The starting design is an antibody Fv set against a spore coat protein from Butyricicoccus pullicaecorum. All structures and binding effects here are computed; none are measured.

Target: MDYALYDKVQAELGMIADVYGKECKNIIDSACNDPVMRDALLDLTKATQNALNQLAGCISESLIASSK

Starting design: VH: EVQLVESGGGLVQPGGSLRLSCAASGFNIINYMIHWVRQAPGKGLEWVAAIYPRAGVTYYADSVKGRFTISADTSKNTAYLQMNSLRAEDTAVYYCSRFGLTPENNVWGQGTLVTVSS VL: DIQMTQSPSSLSASVGDRVTITCRASQDIYDALAWYQQKPGKAPKLLIYSATNLNSGVPSRFSGSRSGTDFTLTISSLQPEDFATYYCQQLQYLPLTFGQGTKVEIK

Co-folded model of the target and the binder:
């Protein structure tokens, strides 16, 4: 089983989710002054990050299954 | 803070059974391979088993295959090592670990001692 | 499975000495190698990752190098706190195998 490939894929996909979260927070901080709306947008951002992390898990699962 | 904490070690007779736990915090184990590594007293490090919890895929060292079972309960964020048919040579400190090519993905627990002795 | 042949198994050295520890992989593992330091009663501590990269907080007297399947950990000037056991680990293919260790003792 190619472990270095598994680890590299996990790291790259996790980085995408992190960058997305930071970019969304910067936009929200600069564009939204309503505290209720700001909190809702931050919750949506977190939910989207969780979905990206789940996608990364599915991709890693497929790599593991194919490399047996 | 990413942490792994082992528990369940103790004294057991040859032929007996013991279940180790590896409680994770600061990350979700479903997304990562979790490993067990052991170290007999005064000896080197030996890789034992790994699980990828999302797929339920498991890997074992030849020395433990058929006797040990690695599993995970993602709702408790915990991995387990069920050790059956224990032998004196299984006496070791058992570590659970997350391994990767970068430091943030290289995590060790504190270890739990398993002693197999009459 | 990939075998990691580590040498020497032990050495005695004085404070200030240059210490060299080697690991050879039985197959190509590219840069997928870690070096650990372990003191009695403690989990291994990551020193070098990806063969050559110094982990944060590790003194600059530690360095790693690679030539093909030969990997080297060097301590340029041994300090009293460096007396420990050192391990390499390959991370390219399961099972993730370790070298047998090198115990560094004070002379």
């Amino acid at each position: 089983m190619d472990y270095a490939l598994y680890d590299k894929v996990q790291a790259e996909l996790g980085m995408i989710a992190d960058v997305y979260g930071k970019e969304c927070k910067n936009i929200i901080d600069s564009a939204c002054n309503d505290p209720v709306m700001r909190d809702a947008l931050l919750d949506l951002t977190k939910a989207t990050q969780n979905a990206l992390n789940q996608l990364a898990g599915c991709i890693s699962e497929s790599l593991i299954a194919s490399s047996k | 803070e990413v942490q792994l904490v082992e528990s369940g070690g103790g004294l057991v007779q040859p032929g007996g059974s013991l279940r180790l736990s590896c409680a994770a915090s600061g990350f979700n184990i479903i997304n990562y391979m979790i490993h067990w590594v052991r170290q007999a007293p005064g000896k080197g490090l030996e890789w034992v088993a790994a699980i990828y919890p999302r797929a339920g895929v498991t890997y074992y060292a030849d020395s433990v295959k058929g006797r040990f079972t690695i599993s995970a309960d993602t709702s408790k964020n915990t991995a387990y090592l069920q050790m059956n048919s224990l032998r004196a040579e299984d006496t070791a400190v058992y570590y659970c670990s997350r391994f990767g090519l970068t430091p943030e993905n290289n995590v060790w627990g504190q270890g739990t001692l398993v002693t197999v002795s009459s | 499975d990939i075998q990691m042949t580590q040498s020497p198994s032990s050495l005695s050295a004085s404070v200030g000495d240059r210490v060299t520890i080697t690991c050879r992989a039985s197959q190509d593992i590219y840069d997928a190698l870690a070096w650990y330091q372990q003191k009695p009663g403690k989990a291994p501590k990551l020193l070098i990752y990806s063969a050559t990269n110094l982990n944060s907080g590790v003194p600059s007297r530690f360095s790693g190098s690679r030539s093909g399947t030969d990997f080297t950990l060097t301590i340029s000037s041994l300090q009293p706190e460096d007396f420990a056991t050192y391990y390499c680990q390959q991370l390219q293919y399961l099972p993730l195998t370790f070298g047998q260790g090198t115990k560094v003792e004070i002379k």

Binder residues carry HC (heavy chain) or LC (light chain), and all others are the target's. Numbering is sequential along each chain, not by antibody convention. CDR-L3 lies along the N-terminal Met1 to Ala4, while CDR-H1 and CDR-H3 meet the helix from Tyr3 to Gln10. CDR-H2 covers a second helical stretch, Gly57 to Ile64, and reaches Lys68. The best design so far is the parent sequence, and it stays until another beats it.

Problem: Tell me whether mutating HC His35 to Val and LC Gln92 to Thr gains or loses predicted affinity.

Solution: It loses a great deal. In the parent sequence, HC His35 (CDR-H1) hydrogen-bonds to Tyr3 and LC Gln92 (CDR-L3) to Asp2. Valine's side chain cannot hydrogen-bond and threonine may fall short, but with no reliable model of the complex, these remain inferences.

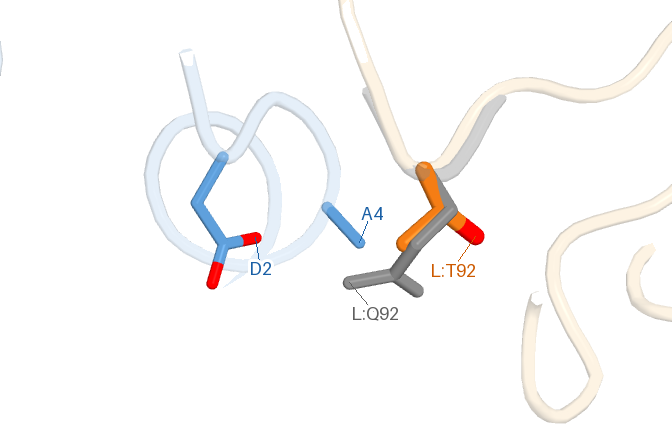
LC Gln92 to Thr near Asp2 and Ala4, overlaid on the parent pose, with the old side chain gray, the new orange and target residues blue. Each close-up shows one of several predicted models, with close polar atoms joined by dashes; a bond that most other predictions lack is treated as absent in the text.

Problem: Are HC Tyr52 to Phe, HC Tyr59 to Asn and LC Tyr93 to Ser a predicted improvement?

Solution: No, a large step backward, and the pose becomes uncertain. In CDR-H2, HC Tyr52 lay against Ser60, Glu61 and Ile64 and HC Tyr59 against Met1, while LC Tyr93 (CDR-L3) covered Asp2. Swapping the last two rings for small polar groups plausibly costs packing.

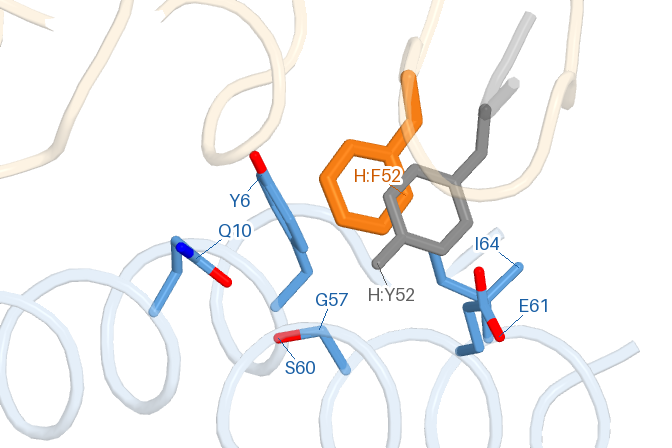
HC Tyr52 to Phe, with Gly57, Ser60, Glu61 and Ile64.

Problem: Would you expect HC Tyr32 to Trp, HC Tyr52 to Phe and LC Gln92 to Leu to destabilise the complex?

Solution: Yes, it is likely destabilised. HC Trp32 (CDR-H1) rests on Gln10, which the tyrosine only grazed. However, HC Phe52 lacks the hydroxyl that bonded to Gly57's backbone, and LC Leu92 gives up the bond to Asp2.

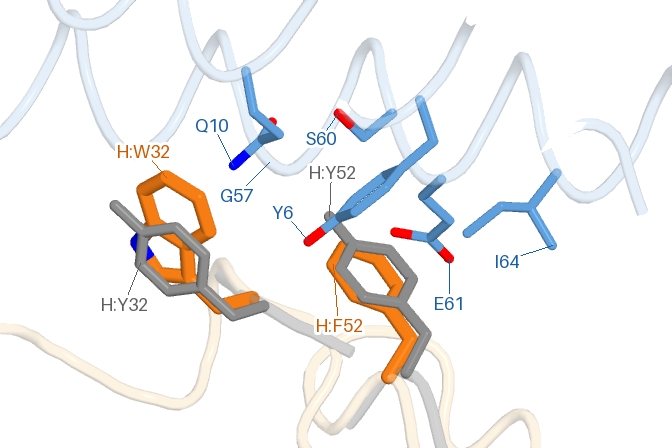
HC Tyr52 to Phe and HC Tyr32 to Trp, with Tyr6, Gln10, Gly57 and Glu61.

Problem: Tell me how predicted affinity responds to HC Tyr32 to Arg, HC Tyr52 to Phe and LC Gln92 to Phe.

Solution: It rises, and this becomes the parent sequence. HC Arg32, long and rich in donors, hydrogen-bonds to Gln10. LC Phe92 loses the Asp2 bond but keeps its backbone bonds to Tyr3 and Ala4, and now nestles against Ala4. The previous design also had HC Phe52, so the difference between them lies at HC 32, LC 92 or both.

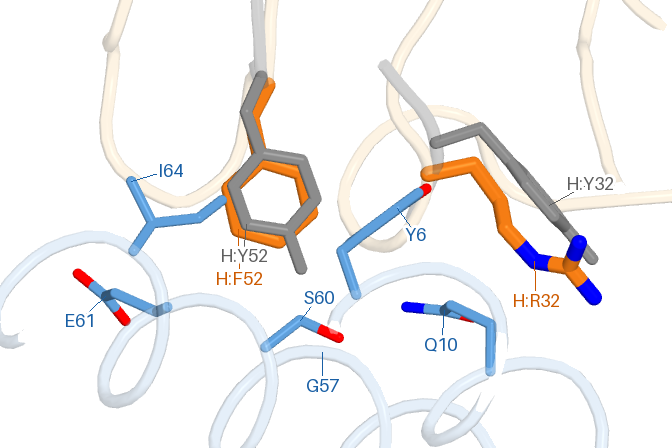
HC Tyr52 to Phe and HC Tyr32 to Arg, with Tyr6, Gln10, Gly57 and Glu61.

Problem: Are HC Asn31 to His, HC Phe99 to Ile and HC Leu101 to Asn predicted to improve on the parent sequence?

Solution: No, the two are roughly equal. HC His31 (CDR-H1) touches Gln54 instead of Gly57. In CDR-H3, HC Ile99 and HC Asn101 give up packing against Tyr3 and Asp7. All three keep their backbone hydrogen bonds, which may explain the tolerance.

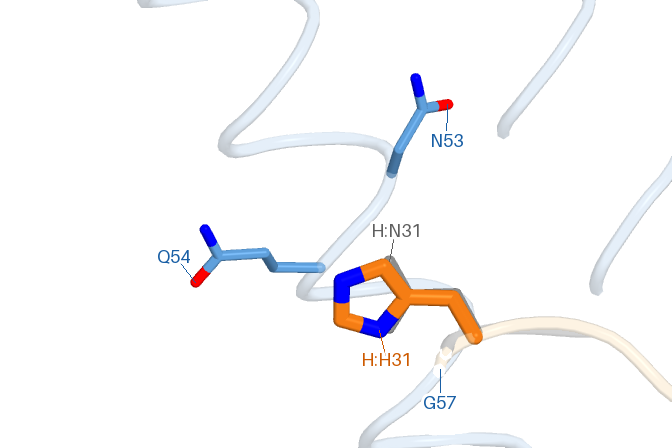
HC Asn31 to His, with Asn53, Gln54 and Gly57.

Problem: Would you expect HC Met33 to Leu and HC Asn105 to Ser to destabilise the complex?

Solution: No, it is likely stabilised, and both mutations are carried forward. HC Leu33 (CDR-H1) keeps methionine's contacts with the hydrophobic Met1, Tyr3 and Tyr6, while HC 105 (CDR-H3) only skims Asp7 either way. The contacts do not explain the gain.

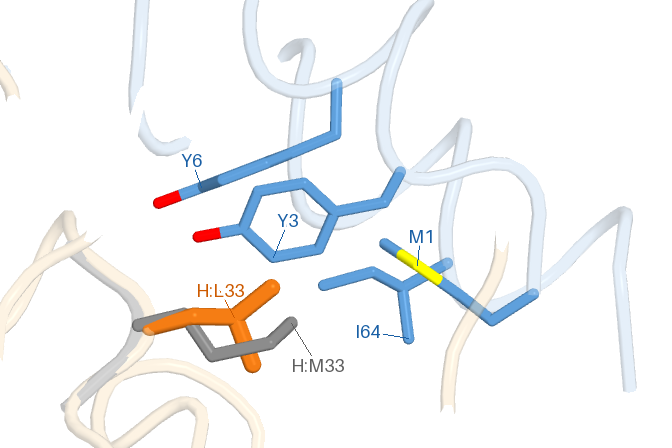
HC Met33 to Leu, with Met1, Tyr3, Tyr6 and Ile64.

Problem: Tell me whether HC Arg32 to His, HC Leu33 to Phe and HC Phe99 to Trp raise or lower predicted affinity.

Solution: They lower it sharply. HC His32 loses arginine's packing on Gln10 and its hydrogen bond, made to Tyr6 in this parent. HC Phe33 reaches Ile64, but HC Trp99 no longer lies against Tyr3, and HC Arg54 (CDR-H2) loses a salt bridge to Glu61. The larger rings may crowd the site.

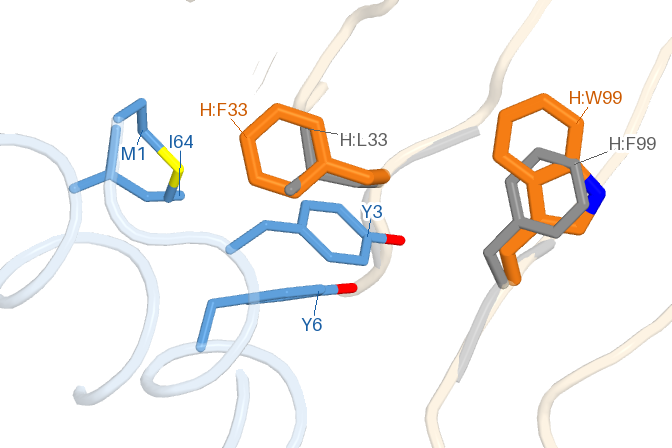
HC Leu33 to Phe and HC Phe99 to Trp, with Met1, Tyr3, Tyr6 and Ile64.

Problem: Are HC Arg32 to Ser, LC Leu91 to Asp and LC Leu94 to Arg a predicted improvement?

Solution: No, a long step back, with no dependable pose. In CDR-L3, LC Leu91 was backbone-bonded to Ala4, and LC Leu94 sat against Met1 and Tyr3. Charges probably suit these hydrophobic neighbours poorly, and serine lacks the reach of HC Arg32.

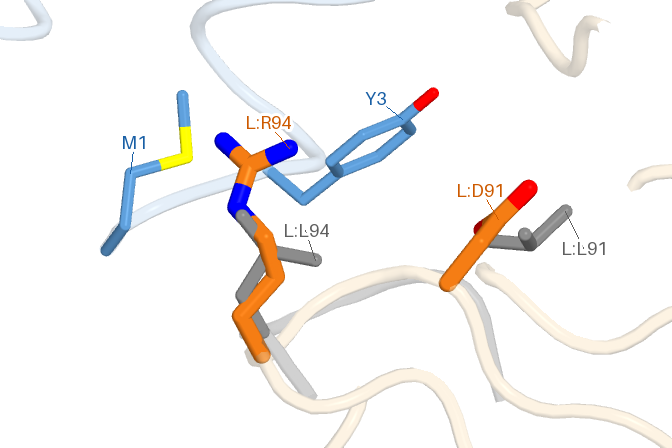
LC Leu94 to Arg and LC Leu91 to Asp, overlaid on the parent pose beside Met1 and Tyr3.

Problem: Would you expect HC Ala55 to Asn, HC Phe99 to Leu and HC Thr102 to Met to destabilise the complex?

Solution: No, it is likely stabilised, giving a new parent sequence. HC Asn55 (CDR-H2) stays against Glu61, HC Leu99 keeps only the backbone bond to Tyr3, and HC Met102 (CDR-H3) remains peripheral. Elsewhere, HC Leu33 reaches Ile64 and the backbone of HC Thr58 bonds to Lys68, so the benefit may be indirect.

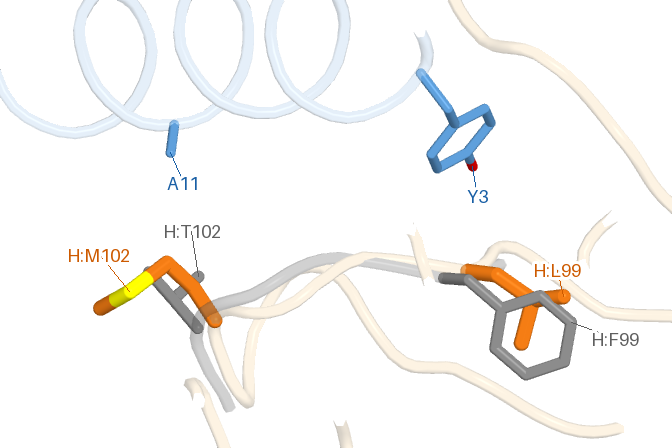
HC Phe99 to Leu and HC Thr102 to Met, with Tyr3 and Ala11.

Problem: Tell me whether mutating HC Phe52 to Val and LC Tyr93 to Gly gains or loses predicted affinity.

Solution: It loses heavily. HC Phe52 spanned Gly57, Ser60, Glu61 and Ile64, whereas valine meets only Glu61. LC Gly93 has no side chain to cover Met1 and Asp2. Both mutations remove broad rings, probably leaving gaps.

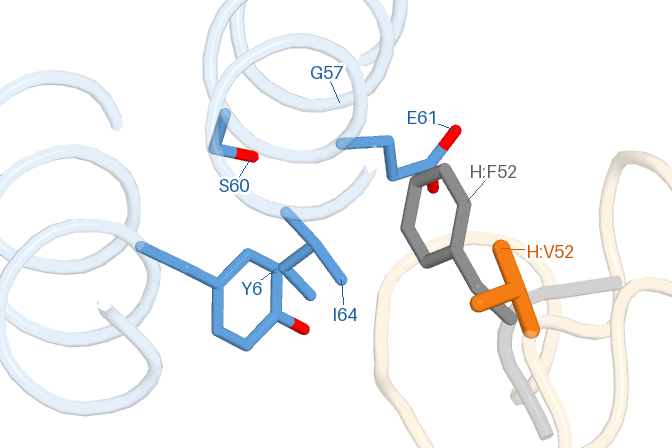
HC Phe52 to Val, with Gly57, Ser60, Glu61 and Ile64.

Problem: Are HC Arg32 to Ser, HC His35 to Met and HC Gly100 to Asp predicted to beat the parent sequence?

Solution: No, they fall far behind, and the binder cannot be placed with confidence. The mutations remove the side chains that bonded to Gln10 and Tyr3. HC Asp100 (CDR-H3) also puts a negative charge where glycine brushed Asp7, which may cause repulsion.

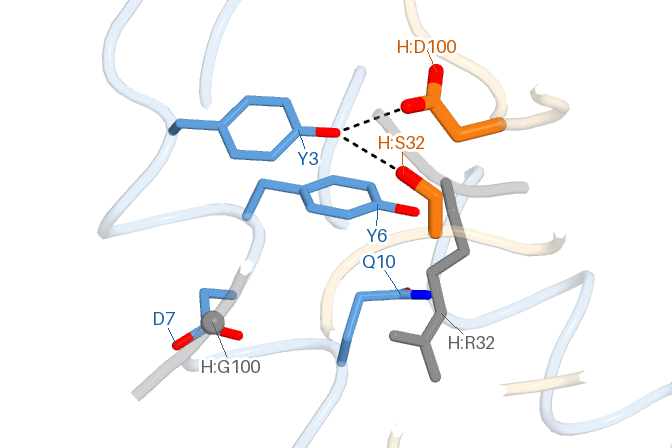
HC Arg32 to Ser and HC Gly100 to Asp, with Tyr3, Tyr6, Asp7 and Gln10.

Problem: Would you expect HC Asn31 to Tyr and HC Leu33 to Met to destabilise the complex?

Solution: Yes, it is likely much less stable. HC Tyr31 adds contact with Asn53 and HC Met33 keeps leucine's partners, but HC Arg54 loses its hydrogen bond to Gln54. That loss seems too small to explain the whole drop.

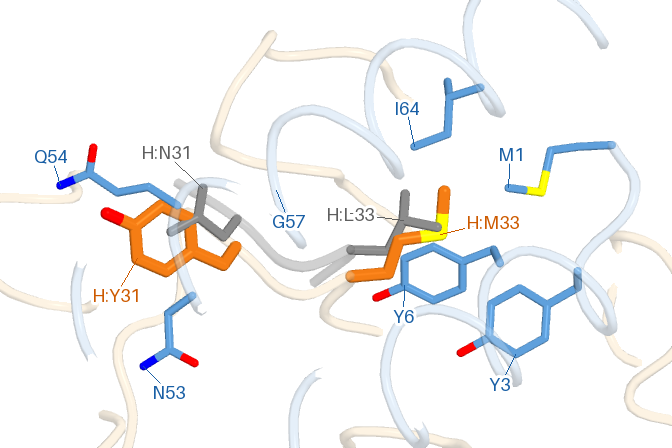
HC Asn31 to Tyr and HC Leu33 to Met, with Tyr3, Tyr6, Asn53 and Gln54.

Problem: Tell me how predicted affinity responds to HC Arg32 to Thr, HC Val57 to Asp and LC Leu96 to Ile.

Solution: It falls. HC Asp57 (CDR-H2) forms a salt bridge with Lys68 but abandons valine's packing on Ile64, and HC Thr32 loses the bond to Gln10. LC Ile96 (CDR-L3) still touches Tyr3. An exposed salt bridge competes with water and may not repay these losses.

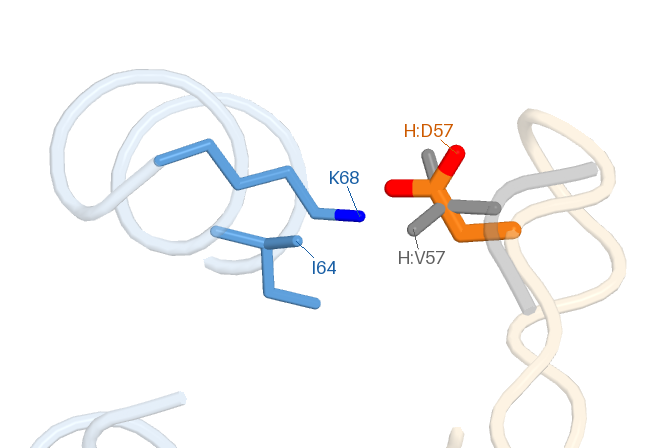
HC Val57 to Asp, with Ile64 and Lys68.

Problem: Are HC Asn31 to Tyr and HC Leu99 to Phe a predicted improvement?

Solution: No, a step backward. HC Phe99 regains contact with Tyr3 as LC Leu91 loses it. HC Tyr31 again reaches Asn53, and again HC Arg54 loses its bond to Gln54. The repetition suggests that tyrosine disturbs this bond, though it never appears as a lone mutation.

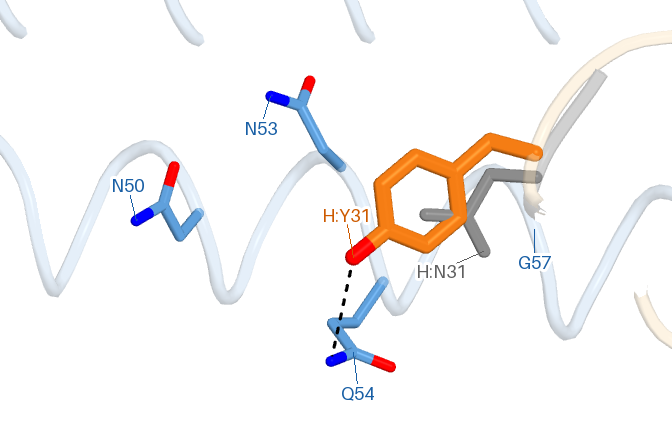
HC Asn31 to Tyr, with Asn50, Asn53, Gln54 and Gly57.

Problem: Would you expect HC Leu33 to Lys, HC Arg54 to Lys and LC Ala32 to Gly to destabilise the complex?

Solution: Yes, likely severely, and no trustworthy pose emerges. HC Lys33 would bring a charge among Met1, Tyr3, Tyr6 and Ile64. HC Lys54 stays positive but may not bridge Gln54 and Glu61 as arginine did. LC Ala32 (CDR-L1) had no consistent target contact.

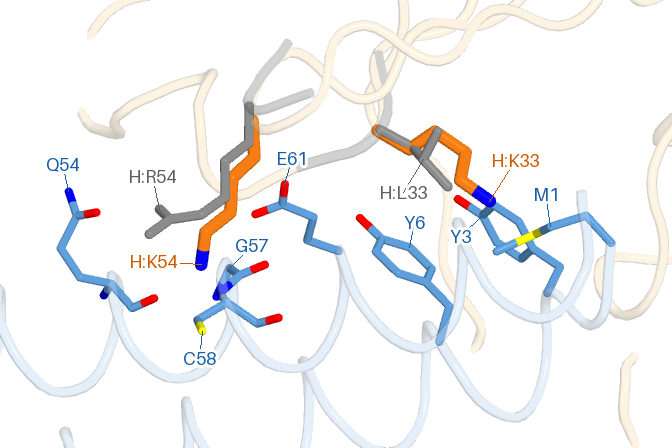
HC Arg54 to Lys and HC Leu33 to Lys, overlaid on the parent pose with Tyr3, Tyr6, Gln54 and Glu61.

The best design carries HC Arg32, HC Leu33, HC Phe52, HC Asn55, HC Leu99, HC Met102, HC Ser105 and LC Phe92. It is predicted to bind far better than the start, with a confidently modelled interface.

Final design: VH: EVQLVESGGGLVQPGGSLRLSCAASGFNIINRLIHWVRQAPGKGLEWVAAIFPRNGVTYYADSVKGRFTISADTSKNTAYLQMNSLRAEDTAVYYCSRLGLMPESNVWGQGTLVTVSS VL: DIQMTQSPSSLSASVGDRVTITCRASQDIYDALAWYQQKPGKAPKLLIYSATNLNSGVPSRFSGSRSGTDFTLTISSLQPEDFATYYCQQLFYLPLTFGQGTKVEIK

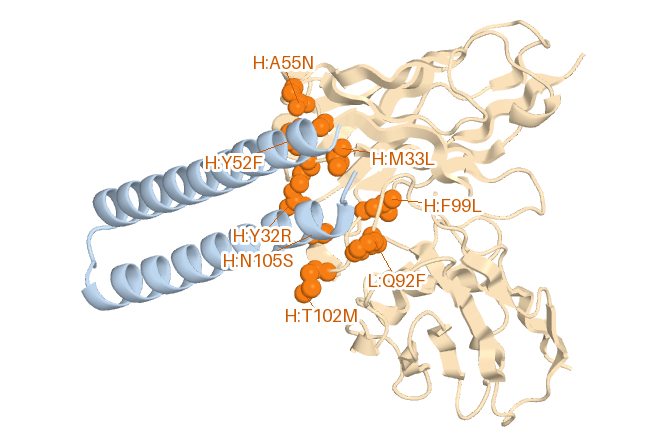
The whole final complex, with the target pale blue, the binder pale orange and side chains changed from the start as orange spheres.

Since mutations always came in groups, the preferences at single positions are inferred. Around Met1, Tyr3 and Tyr6, the predictions favor hydrophobic packing from HC Leu33, LC Leu91, LC Leu94 and LC Leu96, with HC His35 bonding to Tyr3. They favor rings at LC 92 and LC 93 along the N-terminus, and HC Arg32 reaching Gln10. HC 99 and HC 101 bond through their backbones, and leucine serves at both.

Along the second helical stretch, the predictions favor an aromatic HC 52, a hydrophobic HC 57 against Ile64, and HC Arg54 between Gln54 and Glu61. They argue against charges in the hydrophobic patch, an acid beside Asp7, shrinking the interface rings at HC 52, HC 59 and LC 93, and adding bulky rings at HC 31 or HC 33.